Designing a nanobody against an FtsJ domain protein

The target is the ribosomal RNA methyltransferase FtsJ domain-containing protein from a Clostridiales bacterium.

Target sequence: MTDIVALVKPQFEAGKGNVGKNGIVKDKKMHISILNKVYNYFIDNSLYINDITYSPITGGDGNIEYLIHVRKNKNINFEKNFNDKIKKTTYEAFDSLN

Starting nanobody, numbered sequentially along the chain: QVKLQESGGGLVQPGGSLRLSCASSVPVSSIHLVGWYRQAPGKQRELVAGIFSSGFPFYADSVKGRFTISRDDAKNTVFLQMNSLTTEDTAVYYCNALDRTGGKLLAYWGQGTQVTVSS

Predicted structure:
């Protein structure tokens, strides 16, 4: 059974032009876009997100980061609602870590 | 409201072992994610290990093979067994719970326990 926990760091995924003044990605829409890209990356490798959560610690400059649990088997509940789960997790992170 | 109390820190020689405990005011099996984090002087707080409500554990690369996170549901406690300690493991260790309160996933922190690895 293949289980992976990946730490997603949006500041490293966003590209040079999308990083703010102190190296911080503060745009919720950018975080959602990055998490969707990560989701598709795993799909392309026949791996499936089982759960997503925000990291309770920020990166060095205050960047919000995410923990995702990835498995070889699909999580039907996650797959049905993945867009809403990504959005909810992002909003929860920004609400909780401000 | 989740309250966490860490214990088990102390002074230990290199190569030694310690077991940290994180006692929870709510059932640990209901908490979405319980994790251990550490902060050394002058450094940022960093992930050490975590355990999901399903019981699935994960570790930072720097501690894999030396540290084990576990959960005792009857005691409402999460443990961190730390073996083969080095001076690089010296830090304050914090327990964190990500728990769903009122439909929102919220973070709760303990006060920390000091681990010092020194000759």
């Amino acid at each position: 059974m293949t289980d992976i926990v990946a730490l997603v760091k949006p500041q490293f995924e966003a590209g040079k032009g999308n990083v703010g003044k102190n190296g911080i990605v503060k745009d919720k829409k950018m975080h959602i876009s990055i998490l969707n890209k990560v989701y598709n990356y795993f799909i392309d490798n026949s791996l499936y997100i089982n759960d997503i959560t925000y990291s309770p610690i920020t990166g060095g400059d205050g960047n919000i980061e995410y923990l995702i649990h990835v498995r070889k088997n699909k999580n039907i509940n996650f797959e049905k609602n993945f867009n809403d789960k990504i959005k909810k997790t992002t909003y929860e992170a920004f609400d909780s870590l401000n | 409201q989740v309250k966490l109390q860490e214990s088990g820190g102390g002074l230990v020689q290199p190569g030694g072992s310690l077991r940290l405990s994180c006692a929870s005011s709510v059932p640990v099996s209901s908490i979405h994610l319980v994790g251990w984090y550490r902060q050394a002087p002058g450094k940022q707080r960093e992930l050490v290990a975590g355990i999901f409500s399903s019981g699935f554990p994960f570790y930072a690369d720097s501690v894999k093979g030396r540290f084990t996170i576990s959960r005792d549901d009857a005691k409402n406690t999460v443990f961190l067994q730390m073996n083969s300690l080095t001076t690089e493991d010296t830090a304050v260790y914090y327990c964190n719970a990500l728990d769903r309160t009122g439909g929102k996933l919220l973070a709760y922190w303990g006060q920390g326990t000091q681990v010092t690895v020194s000759s």

All structures and outcomes here are computed predictions, untested by experiment.

The first variant makes A107P in the binder's CDR3 loop, where alanine only grazes target Y54 and P56. The predicted effect is a tighter hold on the target. Proline brushes the same residues and target S96, so contacts explain little; its ring may instead steady the loop in a useful shape. This variant becomes the working design.

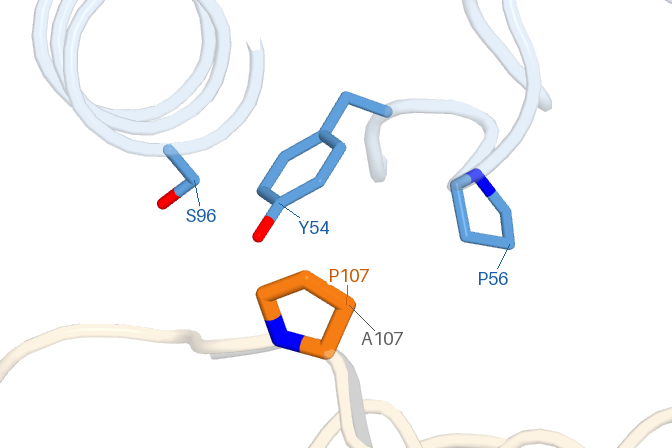
A107P beside target Y54, P56 and S96, with the old side chain gray, the new one orange and target residues blue. Only one of the repeated predictions is pictured each time, with dashes for its possible hydrogen bonds; a bond that most other predictions lack is treated as absent in the text.

Next come F52W in CDR2 and R100Y in CDR3. Binder F52 rests against target H69, while R100 forms a salt bridge with target E92 near the like-charged K88. In silico, affinity is on par with the working design, which stays unchanged. Tryptophan adds contacts with target D51, T53 and L67, whereas tyrosine loses the salt bridge. The two substitutions may offset each other.

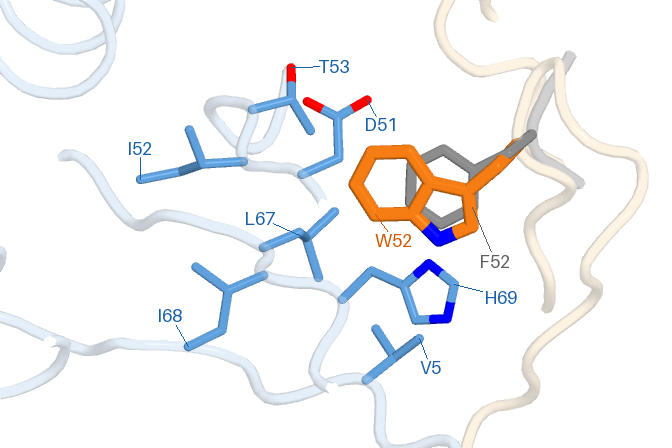
F52W among target V5, D51, T53, L67 and H69.

F52W is then tried alone, again replacing the ring that lies against target H69. The variant is predicted to bind more tightly, and it is kept. Tryptophan reaches target D51, I52 and T53 as well as H69, and binder L98 gains contact with target T53. The larger ring seems to cover these strands better, which suggests that R100Y cancelled its benefit in the previous variant.

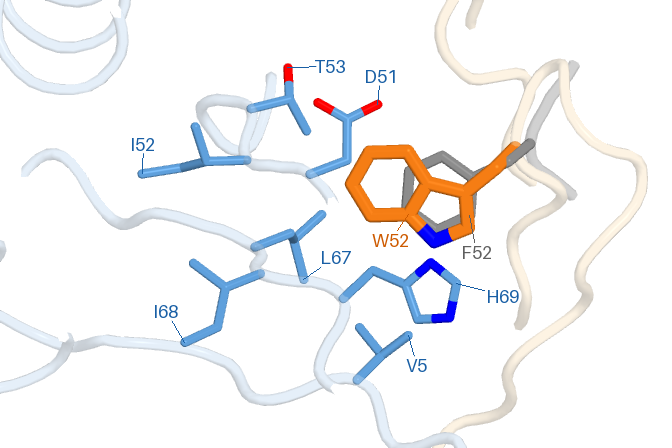
F52W with target D51, I52, T53, H69 and their neighbors.

N96R alters a CDR3 asparagine that sits against target P56. The modelled hold becomes far looser, and N96 stays. The variant cannot be placed reliably on the target, so there are no new contacts to read. A long, charged arginine may simply not fit beside that proline.

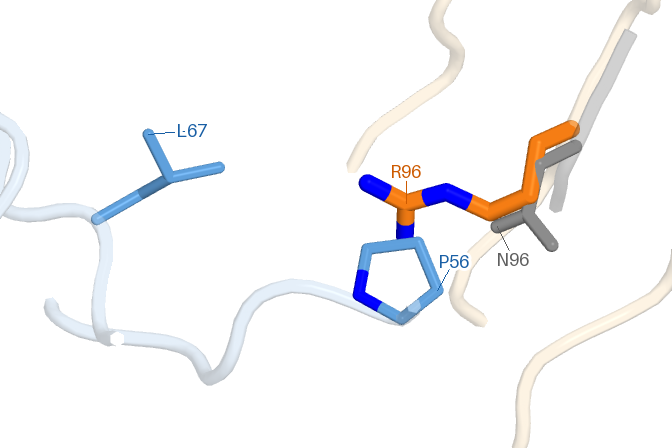
N96R near target P56 and L67.

L105I changes a CDR3 leucine that leans on target Y54 and makes backbone hydrogen bonds to target Y54, E92 and S96. Computed affinity is about level with the working design, so leucine remains. Isoleucine keeps the Y54 packing and the bonds to Y54 and E92, plausibly because backbone bonding can survive a swap between similar side chains.

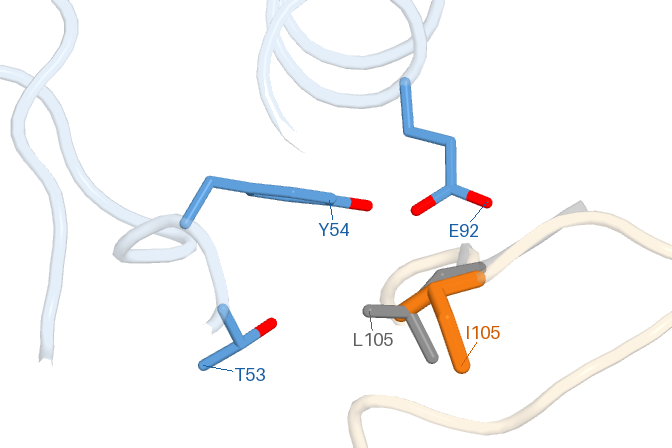
L105I beside target T53, Y54 and E92.

N96V and L98G are made together in CDR3, where N96 touches target P56 and L98 spans target T53, Y54 and P56. The pair is predicted to impair binding severely and is dropped. No trustworthy bound arrangement emerges. Glycine removes a hydrophobic side chain and may loosen the loop, while valine removes a polar group, but their effects cannot be separated.

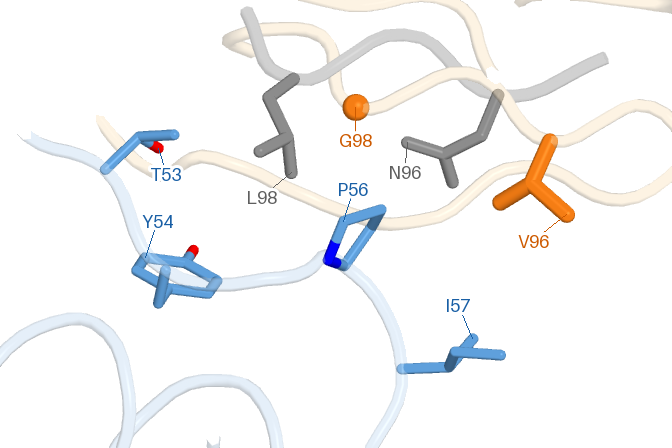
N96V and L98G with target T53, Y54, P56 and I57.

R100Q replaces the arginine that pairs with target E92 and lies close to target K88. The predicted hold is neither tighter nor looser, and arginine stays. Glutamine only skims both residues. Losing an attraction and a repulsion together may even out, and the lost salt bridge alone now seems insufficient to explain the apparent cost of R100Y.

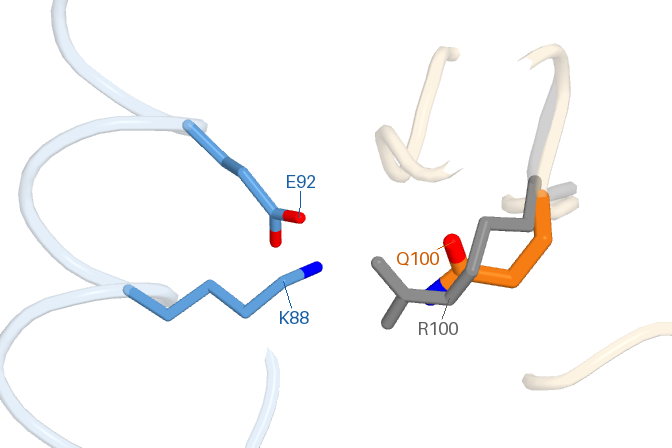
R100Q near target K88 and E92.

N96D returns to the asparagine against target P56. In silico, affinity roughly matches the working design, which keeps N96. Aspartate preserves the proline contact. It has nearly the shape of asparagine, suggesting that this position tolerates a negative charge on a small, polar side chain.

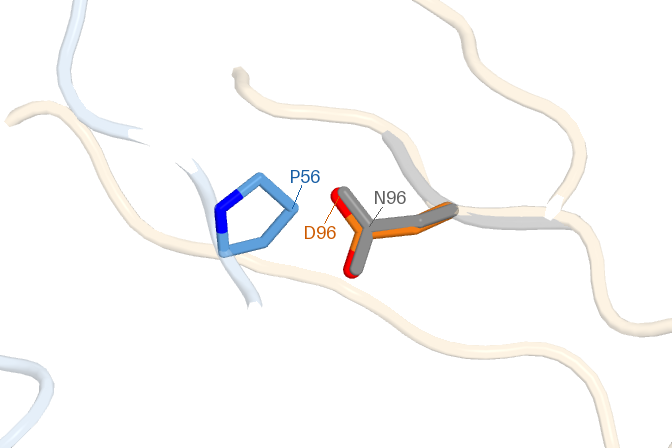
N96D beside target P56.

P107V exchanges the binder proline that lightly touches target Y54, P56 and S96. It is expected to impair binding and is not kept. Valine actually packs more closely against Y54 and P56, so more contact is no guarantee of a better design. Proline's advantage over both alanine and valine fits the idea that backbone restraint matters here.

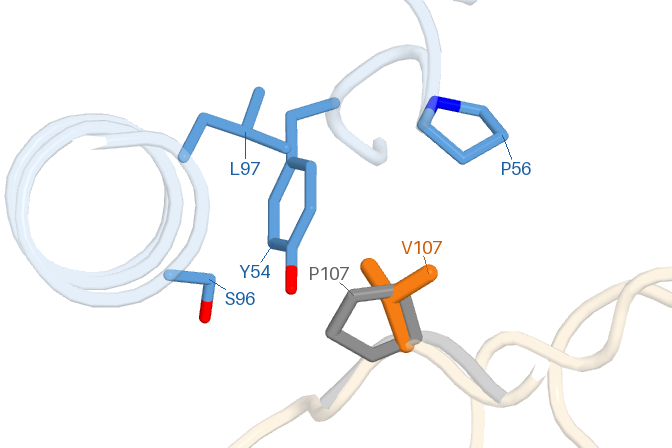
P107V with target Y54, P56, S96 and L97.

Another CDR3 variant combines N96L, at the contact with target P56, and L106Y, where leucine grazes target Y54 and S96. The predicted hold is much looser, and both are discarded. The new residues touch the same partners, though binder R45 loses contact with target I57. These contacts hardly explain so large a drop. Lost polarity at binder position 96 is a candidate, but tyrosine could also contribute.

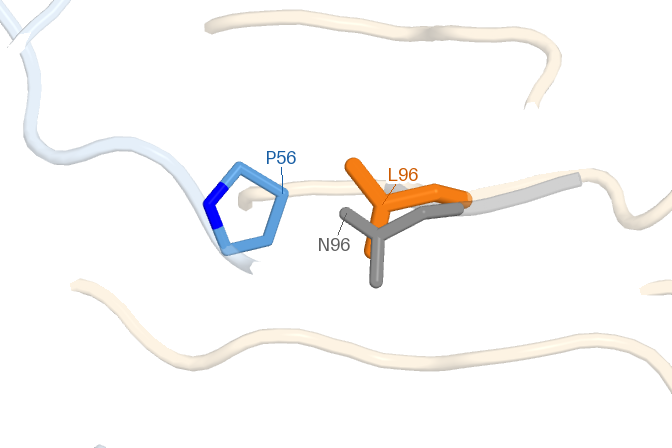
N96L beside target P56.

L33W in CDR1 comes with R100K. Binder L33 just reaches target T53 and L67, and R100 bridges to target E92. Computed affinity declines relative to the working design, so neither is adopted. Tryptophan settles against L67 while binder F58 loses its contact there, and lysine does not keep the salt bridge. Crowding around target L67 is plausible, although neither substitution is tested alone.

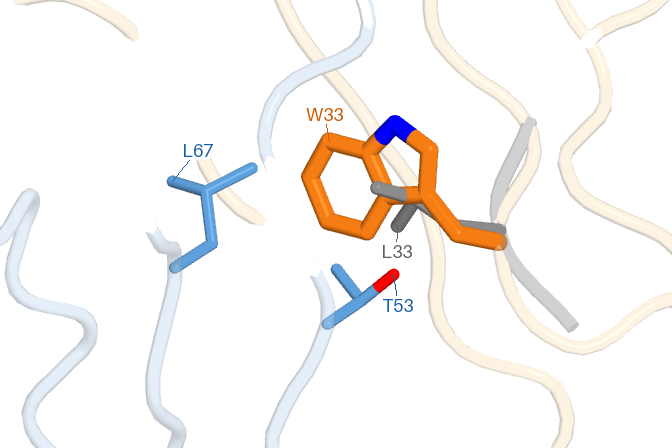
L33W near target T53 and L67.

F56H and F58Q replace two CDR2 phenylalanines. Binder F56 lies against target D3, V5 and H69, and F58 against target V5 and L67. Together they are predicted to weaken binding greatly, and the working design stands. Histidine loses the V5 contact and glutamine the L67 contact. Polar side chains likely make a poor cover for this hydrophobic patch.

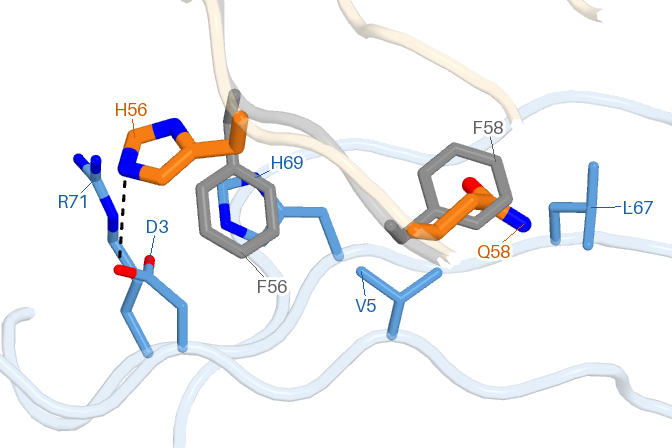
F56H and F58Q with target D3, V5, L67, H69 and R71.

F56L changes only the ring touching target D3, V5 and H69. The modelled hold is essentially unchanged, and the substitution is not carried forward. Leucine keeps D3 and H69 but gives up V5. Neither an aromatic ring nor the V5 contact therefore appears essential at binder position 56.

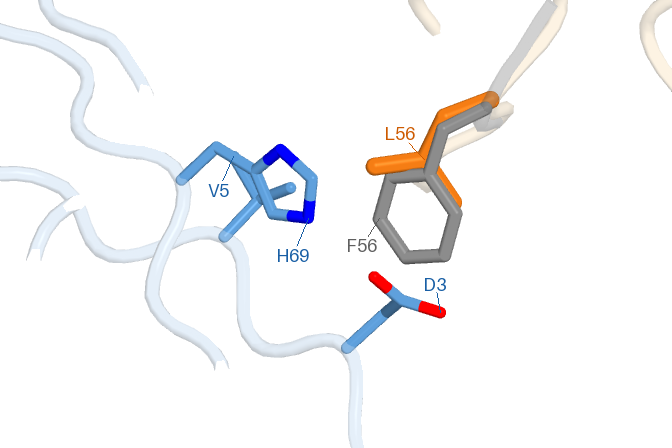
F56L beside target D3, V5 and H69.

H32K in CDR1 is paired with F56I. Binder H32 only brushes target D51, I52 and T53 in the working design, while F56 meets target D3, V5 and H69. In silico, affinity improves, and both join the working design. Lysine forms a salt bridge with target D51, hydrogen bonds to the I52 backbone and rests on T53. Isoleucine keeps target D3 and H69, and binder W52 gains target V5 and I68. Charge pairing is an appealing explanation, but better CDR2 packing could also contribute, so the credit belongs to the pair.

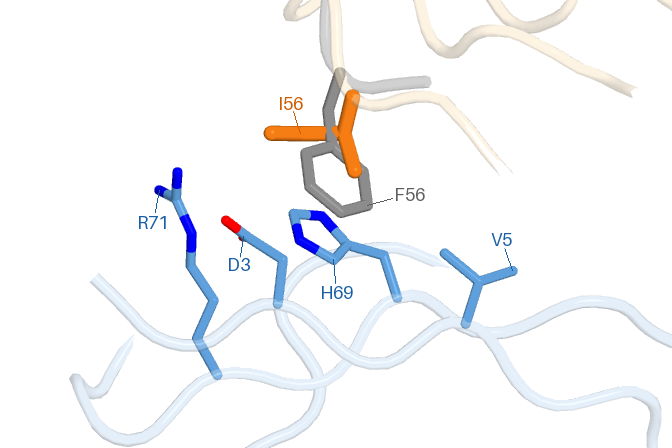
F56I with target D3, V5, H69 and R71.

L106P replaces the CDR3 leucine that skims target Y54 and S96. It is expected to impair binding, so leucine stays. Proline makes similarly faint contacts, but binder R100 loses its salt bridge with target E92, and binder D99 now lies near that same negative charge. Proline may bend the loop unfavorably here, even though it helps one position along.

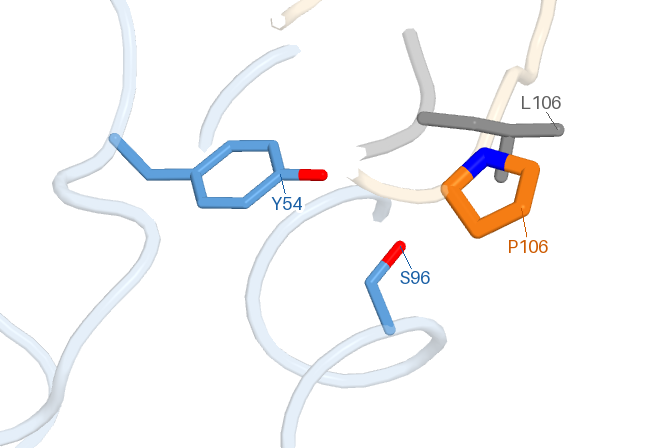
L106P near target Y54 and S96.

S53G in CDR2 accompanies K104P in CDR3. Binder S53 has no stable target contact, whereas K104 lies against target D95 and forms a salt bridge with it. The predicted hold is neither tighter nor looser, and neither substitution is kept. Glycine makes no lasting contact, and proline only grazes target E92. The D95 bridge seems dispensable, unless another effect of the pair compensates.

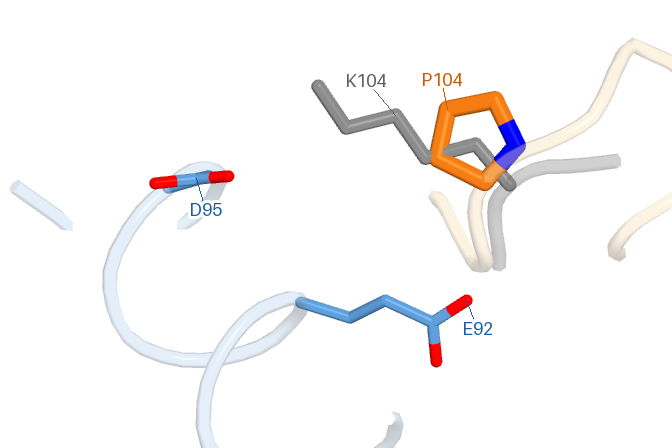
K104P beside target E92 and D95.

V34T in CDR1 and D99Y in CDR3 alter two residues without persistent target contacts. Computed affinity is on par with the working design, which is retained. Neither new side chain engages the target steadily, which likely explains why little changes.

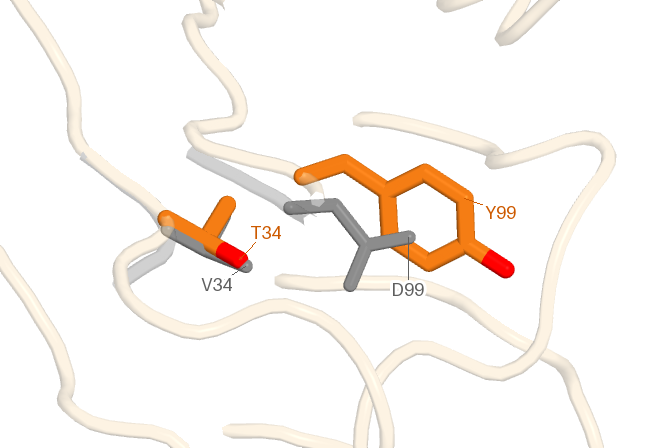
V34T and D99Y, with no target residue close enough to be drawn.

The best design overall carries H32K, F52W, F56I and A107P. It is predicted to bind far better than the starting nanobody, with a confidently modelled interface.

Final sequence: QVKLQESGGGLVQPGGSLRLSCASSVPVSSIKLVGWYRQAPGKQRELVAGIWSSGIPFYADSVKGRFTISRDDAKNTVFLQMNSLTTEDTAVYYCNALDRTGGKLLPYWGQGTQVTVSS

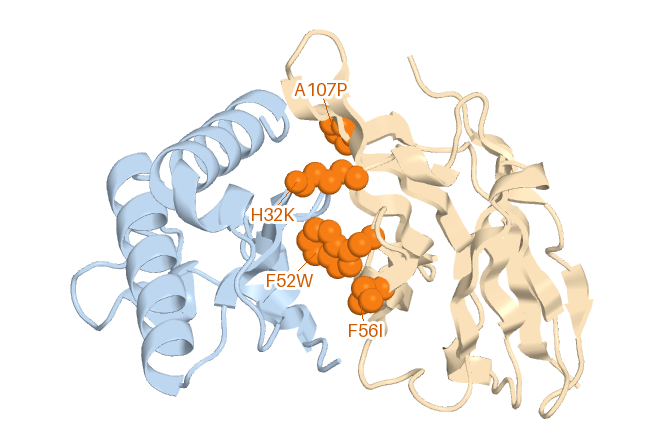
The final complex, with the target pale blue, the binder pale orange and the side chains that differ from the start as orange spheres.

The predictions favor broad hydrophobic cover of the target's strands: tryptophan at binder position 52, phenylalanine at 58 over target V5 and L67, and a nonpolar residue at 56 that need not be aromatic. Lysine at binder position 32, facing target D51, is favored together with isoleucine at 56. Along target T53 to I57, the modelled interface rests on binder L98, the backbone of L105 and framework residues Y37, R45 and W109. Nearby, the predictions prefer a small polar residue at binder position 96 and proline at 107, while the salt bridges from R100 and K104 seem less important.

In the binder, the predictions argue against arginine at 96, proline at 106, valine at 107 and probably tyrosine at 100. On the less certain evidence of paired substitutions, they also discourage hydrophobic residues at 96, glycine at 98, tryptophan at 33 and making both 56 and 58 polar.